# Shaping a nanobody against a Ferrovibrio hemerythrin

An isoleucine sits on a helix in the middle of this site, between two leucines, with a glutamate on a strand toward one edge and an arginine toward the other. The target is a hemerythrin from Ferrovibrio sp., possibly a single domain of it, and the binder is a 121-residue nanobody.

Target sequence: MNSMTMCRCATLETIDVRFLAQGIRNALILGNTVRLMPGQAFLFVSDRDPKPFFYQLKNGFPGIFRWDYLGQGPDIWQICITRIAT

Starting nanobody: QVQLQESGGGVVGPGGSLRLACAFSGRTSSVLAVAWFRQTPGEERDFVAAILRRSGITSYGDFVEGRFTITRDNAKNTVNLQMNFLKPEDTADYYCAAGARRSRSSTEDYWGQGTQVTVSS

Co-folded model of the target and the binder:
Amino acid sequence: MNSMTMCRCATLETIDVRFLAQGIRNALILGNTVRLMPGQAFLFVSDRDPKPFFYQLKNGFPGIFRWDYLGQGPDIWQICITRIAT
Amino acid sequence: QVQLQESGGGVVGPGGSLRLACAFSGRTSSVLAVAWFRQTPGEERDFVAAILRRSGITSYGDFVEGRFTITRDNAKNTVNLQMNFLKPEDTADYYCAAGARRSRSSTEDYWGQGTQVTVSS
Repeated sequence: MNSMTMCRCATLETIDVRFLAQGIRNALILGNTVRLMPGQAFLFVSDRDPKPFFYQLKNGFPGIFRWDYLGQGPDIWQICITRIAT
Repeated sequence: QVQLQESGGGVVGPGGSLRLACAFSGRTSSVLAVAWFRQTPGEERDFVAAILRRSGITSYGDFVEGRFTITRDNAKNTVNLQMNFLKPEDTADYYCAAGARRSRSSTEDYWGQGTQVTVSS
């Protein structure tokens, strides 16, 4: 049984949303988030801090997802979203 | 490369309905999501709705308030926007856009030319 770690997040599917219109990037991030099975994760790359989406997850799905910044800008933001096994 | 063509715009009275269609072609297997945006002169583009190609998961802009429904037909490479209970403030150019993979880890969007929706009182 493989354990999930922050390092393993970097080997998962990556979705680079930097060149996508905001509505499209929000849809892709949300859609990939809500279909995660417990213990699964994906990585996305953004050109800005996606803090509004973080609050959307925190408010809408409290305790279900873990949000990890792997890169914190200023030009390239890398975020790993993990569904916590609960 | 993905090409998109909108259709279905027109003039309708308040409370009326219109159905917009977006046909996409080219490297269609690379398309991850299709979305509608709208724009009035002098304003920024507003997000209307999006649908993910494989999962069918949808999202809508706050102003939609349950009045619009986005659906997809993956076999025909089309996405439709059913617009009901139209208001004068829905008057805008409506654009279809696709978010598509360019490489294993990169994506970019592609846009149609737009279709005008006019809701006249």

All structures here are computed, as is every judgment that a change strengthens, weakens or preserves binding, and nothing has been measured. Numbering runs sequentially along each chain rather than following an antibody scheme.

That central isoleucine is the target's Ile24. In the starting design, which is the first lead, the binder's Ala35 and Phe37 rest against it. CDR1 covers the target's Leu28, CDR2 lies over its Ala27, Gly31 and Val34, and CDR3 runs from its Leu20 to a salt bridge with its Glu13. Every change below is to the binder.

## Asp109Met

The predicted effect of Asp109Met is an increase in binding. The CDR3 aspartate lies against the target's Leu20 and hydrogen-bonds to the backbone of Ala21. Methionine gives up that bond, keeps Leu20 and reaches Ile24. A flexible, nonpolar side chain plausibly suits this greasy patch better than a charge does. The variant becomes the current lead.

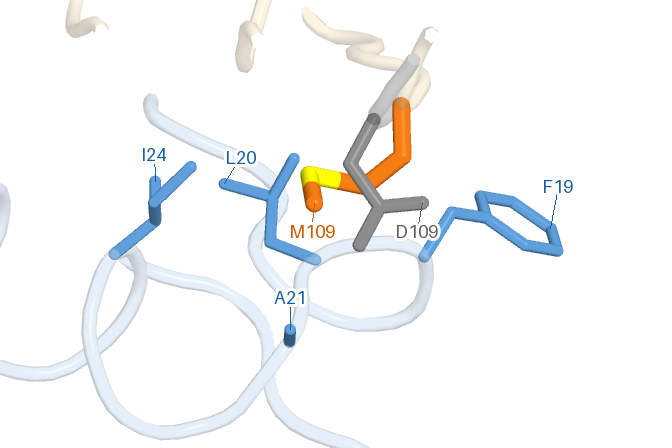
Asp109Met beside the target's Leu20, Ala21 and Ile24, with the old side chain gray, the new one orange and target residues blue. Throughout, dashed lines are the polar contacts of just the one model drawn; the text goes by what most predictions agree on, which may be fewer bonds.

## Ala98Tyr + Ser105Arg

Owing to Ala98Tyr + Ser105Arg, the modelled complex weakens. In CDR3, Ser105 rests on the target's Thr14 and pairs backbone to backbone with Asp16. Arginine loses both interactions and only grazes Asp16, while tyrosine at 98 remains as marginal to Ile24 as alanine was. The lost pairing is a likely cost, though either change could be responsible. Neither is kept.

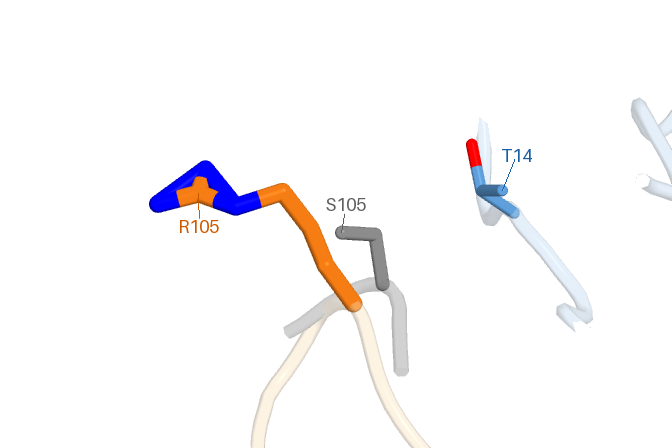
Ser105Arg near the target's Thr14.

## Ser55Tyr + Thr107Ala

As a result of Ser55Tyr + Thr107Ala, predicted affinity increases. The CDR2 serine hardly reaches the target's Arg35, whereas tyrosine lies against it and forms a hydrogen bond, a natural use of an aromatic ring with a hydroxyl. In CDR3, Ala107 stays on the target's Leu20 but loses threonine's bond to the Asp16 backbone. The binder's Trp111 also leaves the target's Ala21. The tyrosine looks like the source of the gain, though it is not isolated here. Both changes are carried forward.

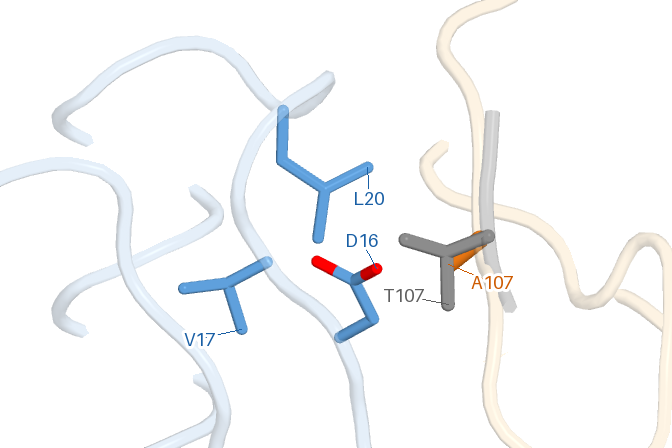
Thr107Ala with the target's Asp16, Val17 and Leu20.

## Leu32Arg + Ala107Met

If Leu32Arg + Ala107Met is tested, it is expected to come out behind the current lead. The CDR1 leucine packs against the target's Leu28, which arginine only brushes. Met107 meets the target's Leu20 just as alanine does. Elsewhere, the binder's Trp111 regains Ala21, but its Arg101 loses a hydrogen bond to the Thr14 backbone. Trading a leucine-to-leucine contact for a charge is a plausible cost, and the pair is dropped.

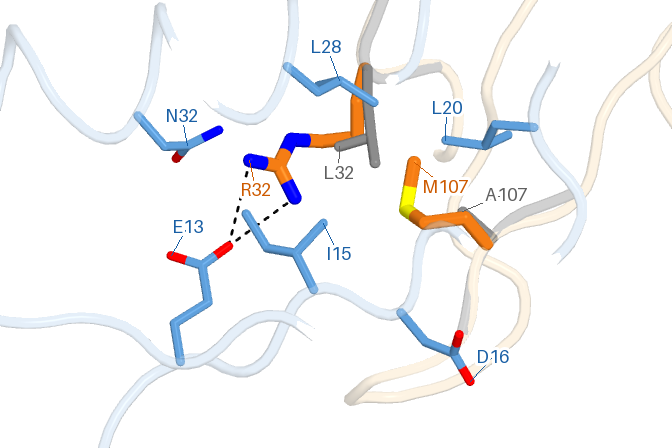
Ala107Met and Leu32Arg among the target's Ile15, Asp16, Leu20 and Leu28.

## Ser106Thr

The Ser106Thr variant gives predicted parity in affinity. Threonine's extra methyl group turns a glancing CDR3 contact with the target's Asp16 into real packing, but nonpolar bulk probably gains little beside a carboxylate. The current lead keeps serine.

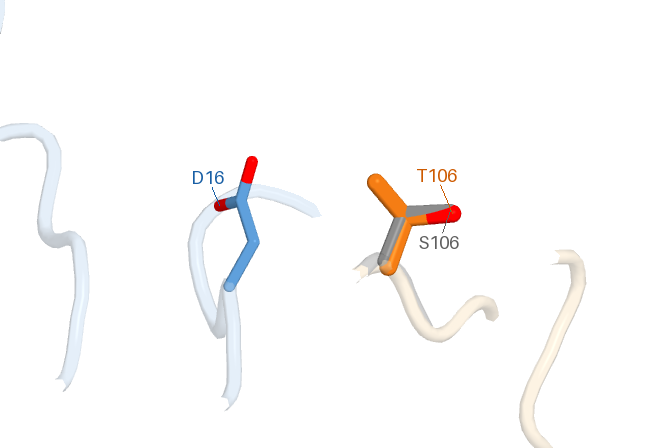
Ser106Thr next to the target's Asp16.

## Leu32Pro + Ser106Asn

For Leu32Pro + Ser106Asn, the computed change in binding is a large decrease. The variant cannot be placed reliably on the target, so its contacts are unknown. Proline removes the leucine that covers the target's Leu28 and constrains the CDR1 backbone. That seems a likelier cause than asparagine at a position only skimming the target's Asp16. Both are discarded.

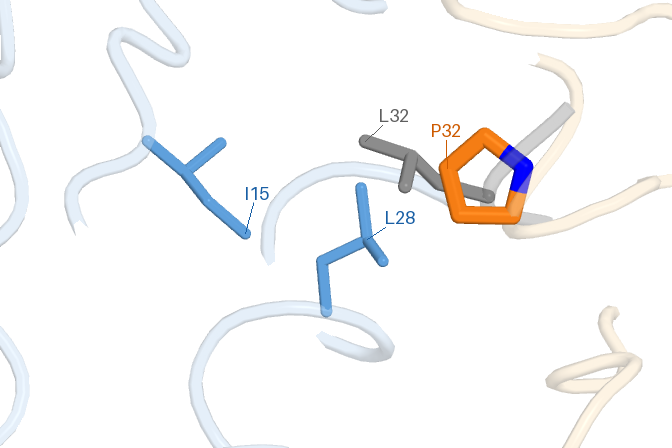
Leu32Pro laid onto the earlier design's pose, by the target's Ile15 and Leu28.

## Ala35Pro + Ser59Arg

With Ala35Pro + Ser59Arg, the complex is predicted to weaken sharply, and no dependable binding pose emerges. In the current lead, Ala35 at the end of CDR1 sits on the target's Ile24, and Ser59 in CDR2 lies at the fringe of Ala27. Proline lacks a backbone NH and could disturb the strand that supports the Ile24 contact, although the arginine cannot be cleared. Neither change is retained.

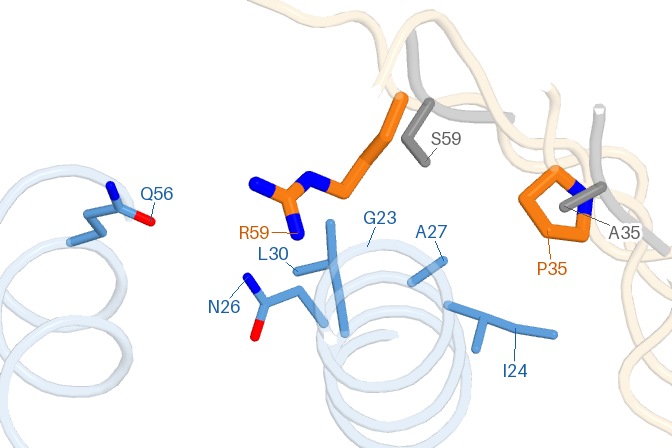
Ser59Arg and Ala35Pro with the target's Gly23, Ile24, Asn26 and Ala27.

## Ser103Gly + Ser105Tyr

As a result of Ser103Gly + Ser105Tyr, modelled affinity increases. Position 103 makes no stable contact with the target as either residue. Tyr105 preserves serine's packing on the target's Thr14 and its backbone pairing with Asp16. The unchanged contacts do not explain the gain: the ring may cover Thr14 more fully, or glycine may ease the CDR3 turn. Both join the current lead.

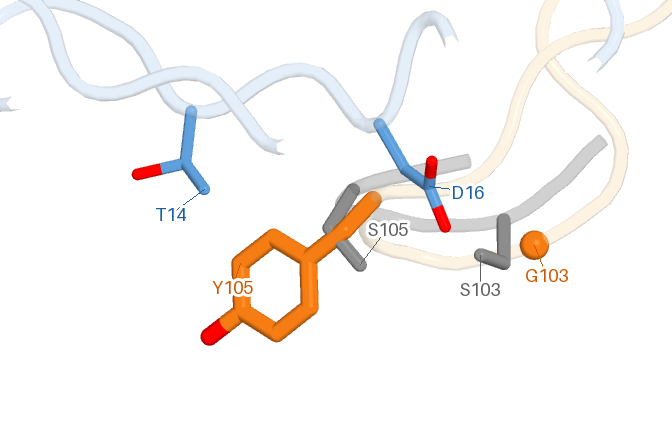
Ser105Tyr and Ser103Gly near the target's Thr14 and Asp16.

## Leu52Phe + Ala97Tyr

Leu52Phe + Ala97Tyr is expected to come out far behind the current lead, with no trustworthy pose. Leu52 in CDR2 fits against the target's Ala27, Leu28 and Gly31, while Ala97 at the base of CDR3 is just within reach of Ile24. Both changes put a rigid ring close to the helix, so crowding at either is a reasonable inference. The pair is set aside.

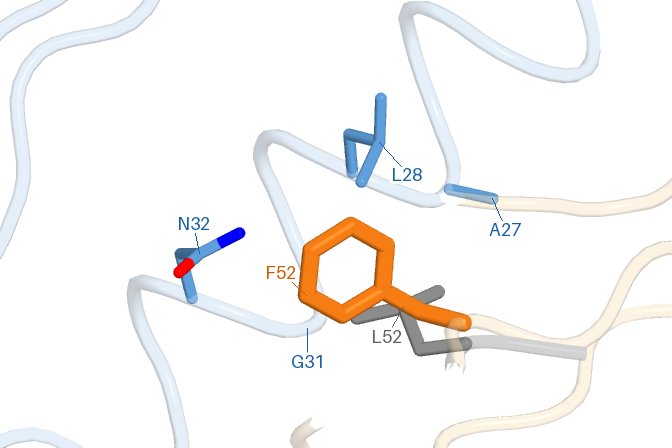
Leu52Phe laid onto the earlier design's pose, against the target's Ala27, Leu28, Gly31 and Asn32.

## Met109Asp

The Met109Asp variant shows predicted parity with the current lead. Methionine now touches the target's Leu20, Ala21 and Ile24. The restored aspartate keeps Leu20, loses Ile24 and recovers the bond to the Ala21 backbone. The binder's Phe37 also picks up Gly23, and its Ile57 shifts from the target's Arg35 to Val34. Methionine's earlier advantage thus seems to depend on the surrounding design, with the polar arrangement serving about as well here. Met109 stays.

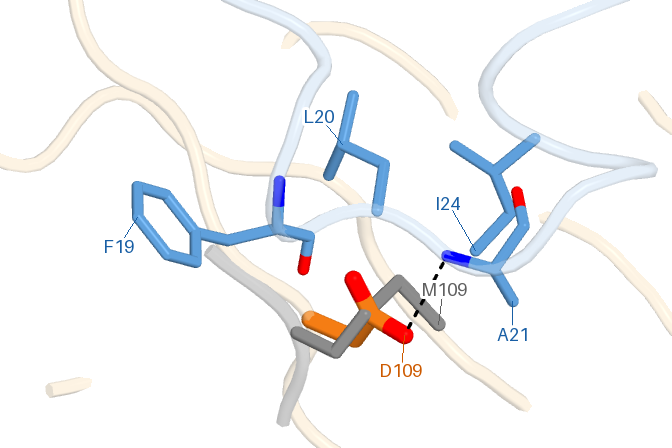
Met109Asp beside the target's Phe19, Leu20, Ala21 and Ile24.

## Ala33Glu + Leu52Pro

The predicted effect of Ala33Glu + Leu52Pro is a large decrease in binding, and the model finds no convincing placement. Both original residues pack on the target's Leu28, and Leu52 also covers Ala27 and Gly31. Glutamate would bring a charge onto this nonpolar face, while proline would shorten the side chain and could distort CDR2. Either might suffice, and neither is kept.

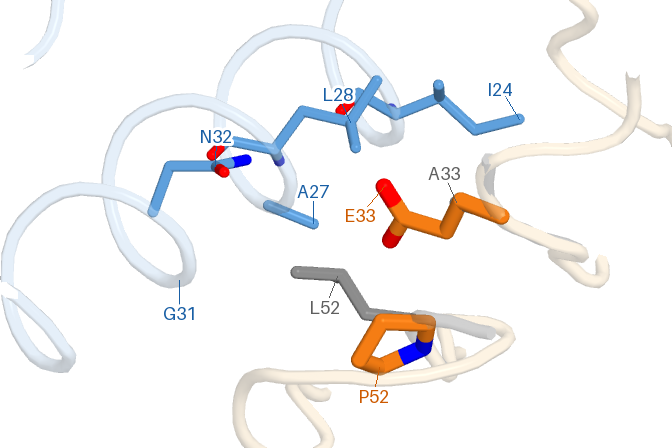
Ala33Glu and Leu52Pro laid onto the earlier design's pose, facing the target's Ile24, Ala27, Leu28 and Gly31.

## Arg53Trp + Gly99Ala

Owing to Arg53Trp + Gly99Ala, the modelled complex strengthens. Position 53 in CDR2 has no lasting target contact before or after. In CDR3, alanine packs on the target's Leu20 and Ile24, which glycine scarcely reaches. The binder's Ala33 also gains Ile24, and its Tyr55 re-forms the hydrogen bond to Arg35. A methyl group filling a small hydrophobic gap is an attractive explanation, but tryptophan could act indirectly. Both changes enter the current lead.

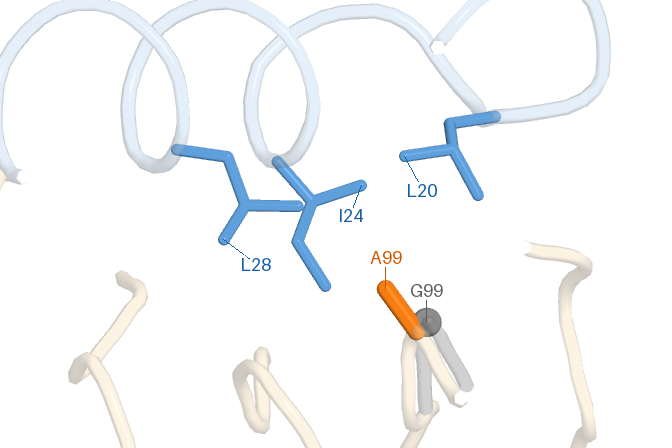
Gly99Ala with the target's Leu20, Ile24 and Leu28.

## Tyr55Met + Tyr105Met

As a result of Tyr55Met + Tyr105Met, predicted affinity decreases. Met55 still lies along the target's Arg35 but loses the hydrogen bond. Met105 retains both the Thr14 packing and the backbone pairing with Asp16. The visible loss is therefore at 55, though removing the ring at 105 may also matter. Both tyrosines stay.

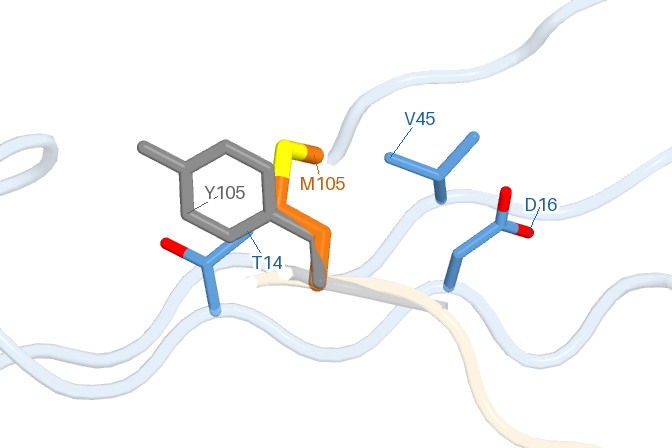
Tyr105Met near the target's Thr14, Asp16 and Val45.

## Tyr55Ser + Met109Asp

If Tyr55Ser + Met109Asp is tested, it is predicted to trail the current lead. Serine loses both the packing and the hydrogen bond with the target's Arg35. Aspartate again trades Ile24 for the Ala21 backbone bond. New contacts from the binder's Phe37, Ile57 and Ala107, to Gly23, Val34 and the Asp16 backbone respectively, do not make up the difference. Since Met109Asp alone is neutral in the previous lead, losing Tyr55 is the probable cause. Neither reversion is adopted.

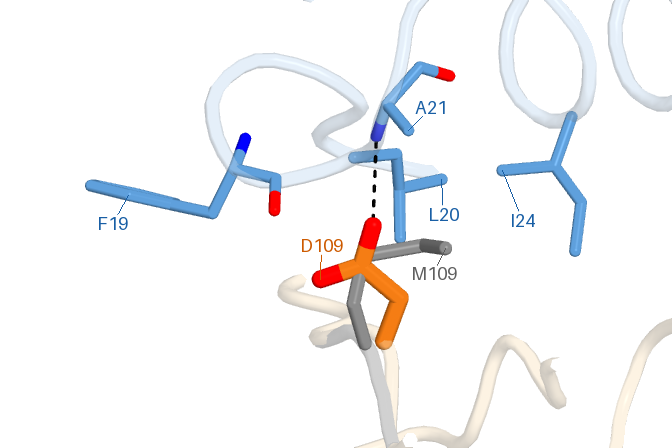
Met109Asp with the target's Phe19, Leu20, Ala21 and Ile24.

## Ser59Lys + Ala99Gly

The Ser59Lys + Ala99Gly variant yields parity in computed affinity. Lysine extends from CDR2 to lie on the target's Asn26 and Ala27, while glycine gives up most of the contact with Leu20 and Ile24. A gain may offset a loss, or both may matter little, so the value of Ala99 remains uncertain. The current lead is unchanged.

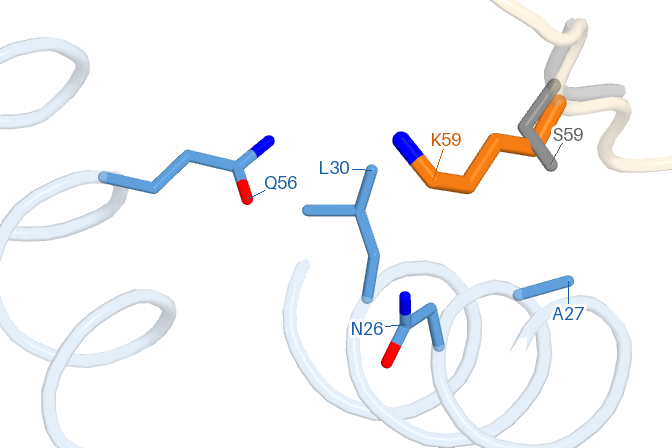
Ser59Lys by the target's Asn26, Ala27, Leu30 and Gln56.

## Leu32Phe

For Leu32Phe, the predicted change in binding is a large decrease, with no reliable pose. In the current lead, this leucine nestles against the target's Ile15 and Leu28. Phenylalanine is also hydrophobic, so its larger, flat shape is the likely problem. Together with the arginine and proline variants, this isolated change suggests a space closely fitted to leucine, which stays.

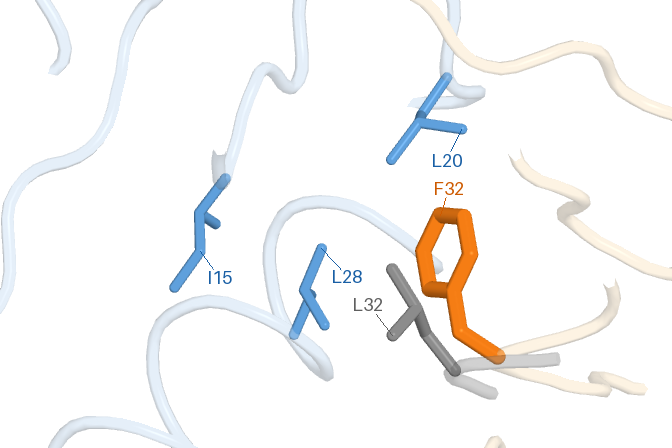
Leu32Phe among the target's Ile15, Leu20 and Leu28.

## Ala33Thr + Tyr55His

Owing to Ala33Thr + Tyr55His, the complex is predicted to weaken. Thr33 keeps the target's Ile24 but loses Leu28, and the shorter His55 packs on Arg35 without a hydrogen bond. The binder's Leu52 also comes off Leu28, and its Trp111 off Ala21. The branched threonine may disturb the fit on the helix, but its cost cannot be separated from histidine's. Neither is kept.

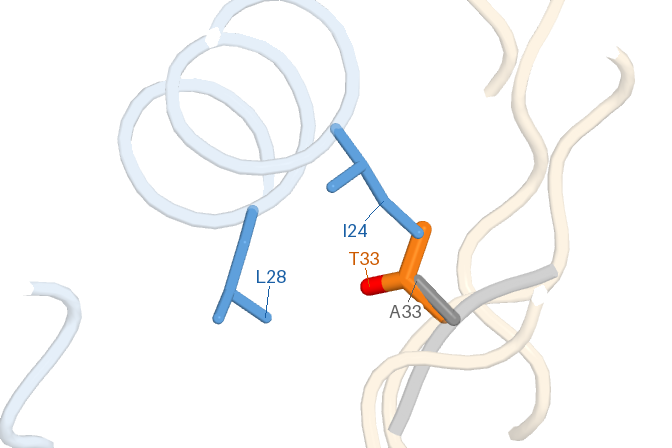
Ala33Thr facing the target's Ile24 and Leu28.

## The resulting design

The best design overall carries Arg53Trp + Ser55Tyr + Gly99Ala + Ser103Gly + Ser105Tyr + Thr107Ala + Asp109Met. Its predicted binding is far better than the starting design's, and its interface is modelled with confidence.

Final nanobody: QVQLQESGGGVVGPGGSLRLACAFSGRTSSVLAVAWFRQTPGEERDFVAAILWRYGITSYGDFVEGRFTITRDNAKNTVNLQMNFLKPEDTADYYCAAAARRGRYSAEMYWGQGTQVTVSS

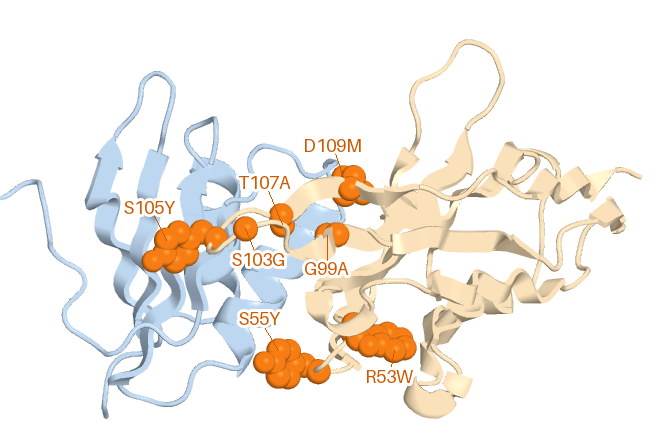
The whole final complex, with the target pale blue, the binder pale orange and the side chains that differ from the start as orange spheres.

## What this target wants from a binder

The predictions favor a close, nonpolar fit over the target's Leu20, Ile24 and Leu28. On the binder, that means leucine at 32 and 52 and alanine at 33 and 35, with Phe37, Phe47 and Trp111 from the framework covering the target's Ala21 to Ile24 stretch. Alanine suits 99 and 107, though neither is credited alone. Position 109 accepts methionine for packing or, in a later lead, aspartate for a backbone hydrogen bond.

At the edges, the predictions favor Tyr55, which both packs on and bonds to the target's Arg35. Every variant replacing it fares worse, though each includes another change. They also favor a CDR3 in which position 105, here tyrosine, rests on the target's Thr14 and pairs with the Asp16 backbone. The salt bridge from the binder's Arg101 to Glu13 is present at both start and finish but is never tested directly.

The clearest thing to avoid is phenylalanine at 32. Paired changes also argue against prolines at 32, 35 and 52, charges facing the target's Leu28, and aromatic rings at 52 or 97. Extra contact at the rim, from positions 59 or 106, brings no demonstrated gain in predicted binding.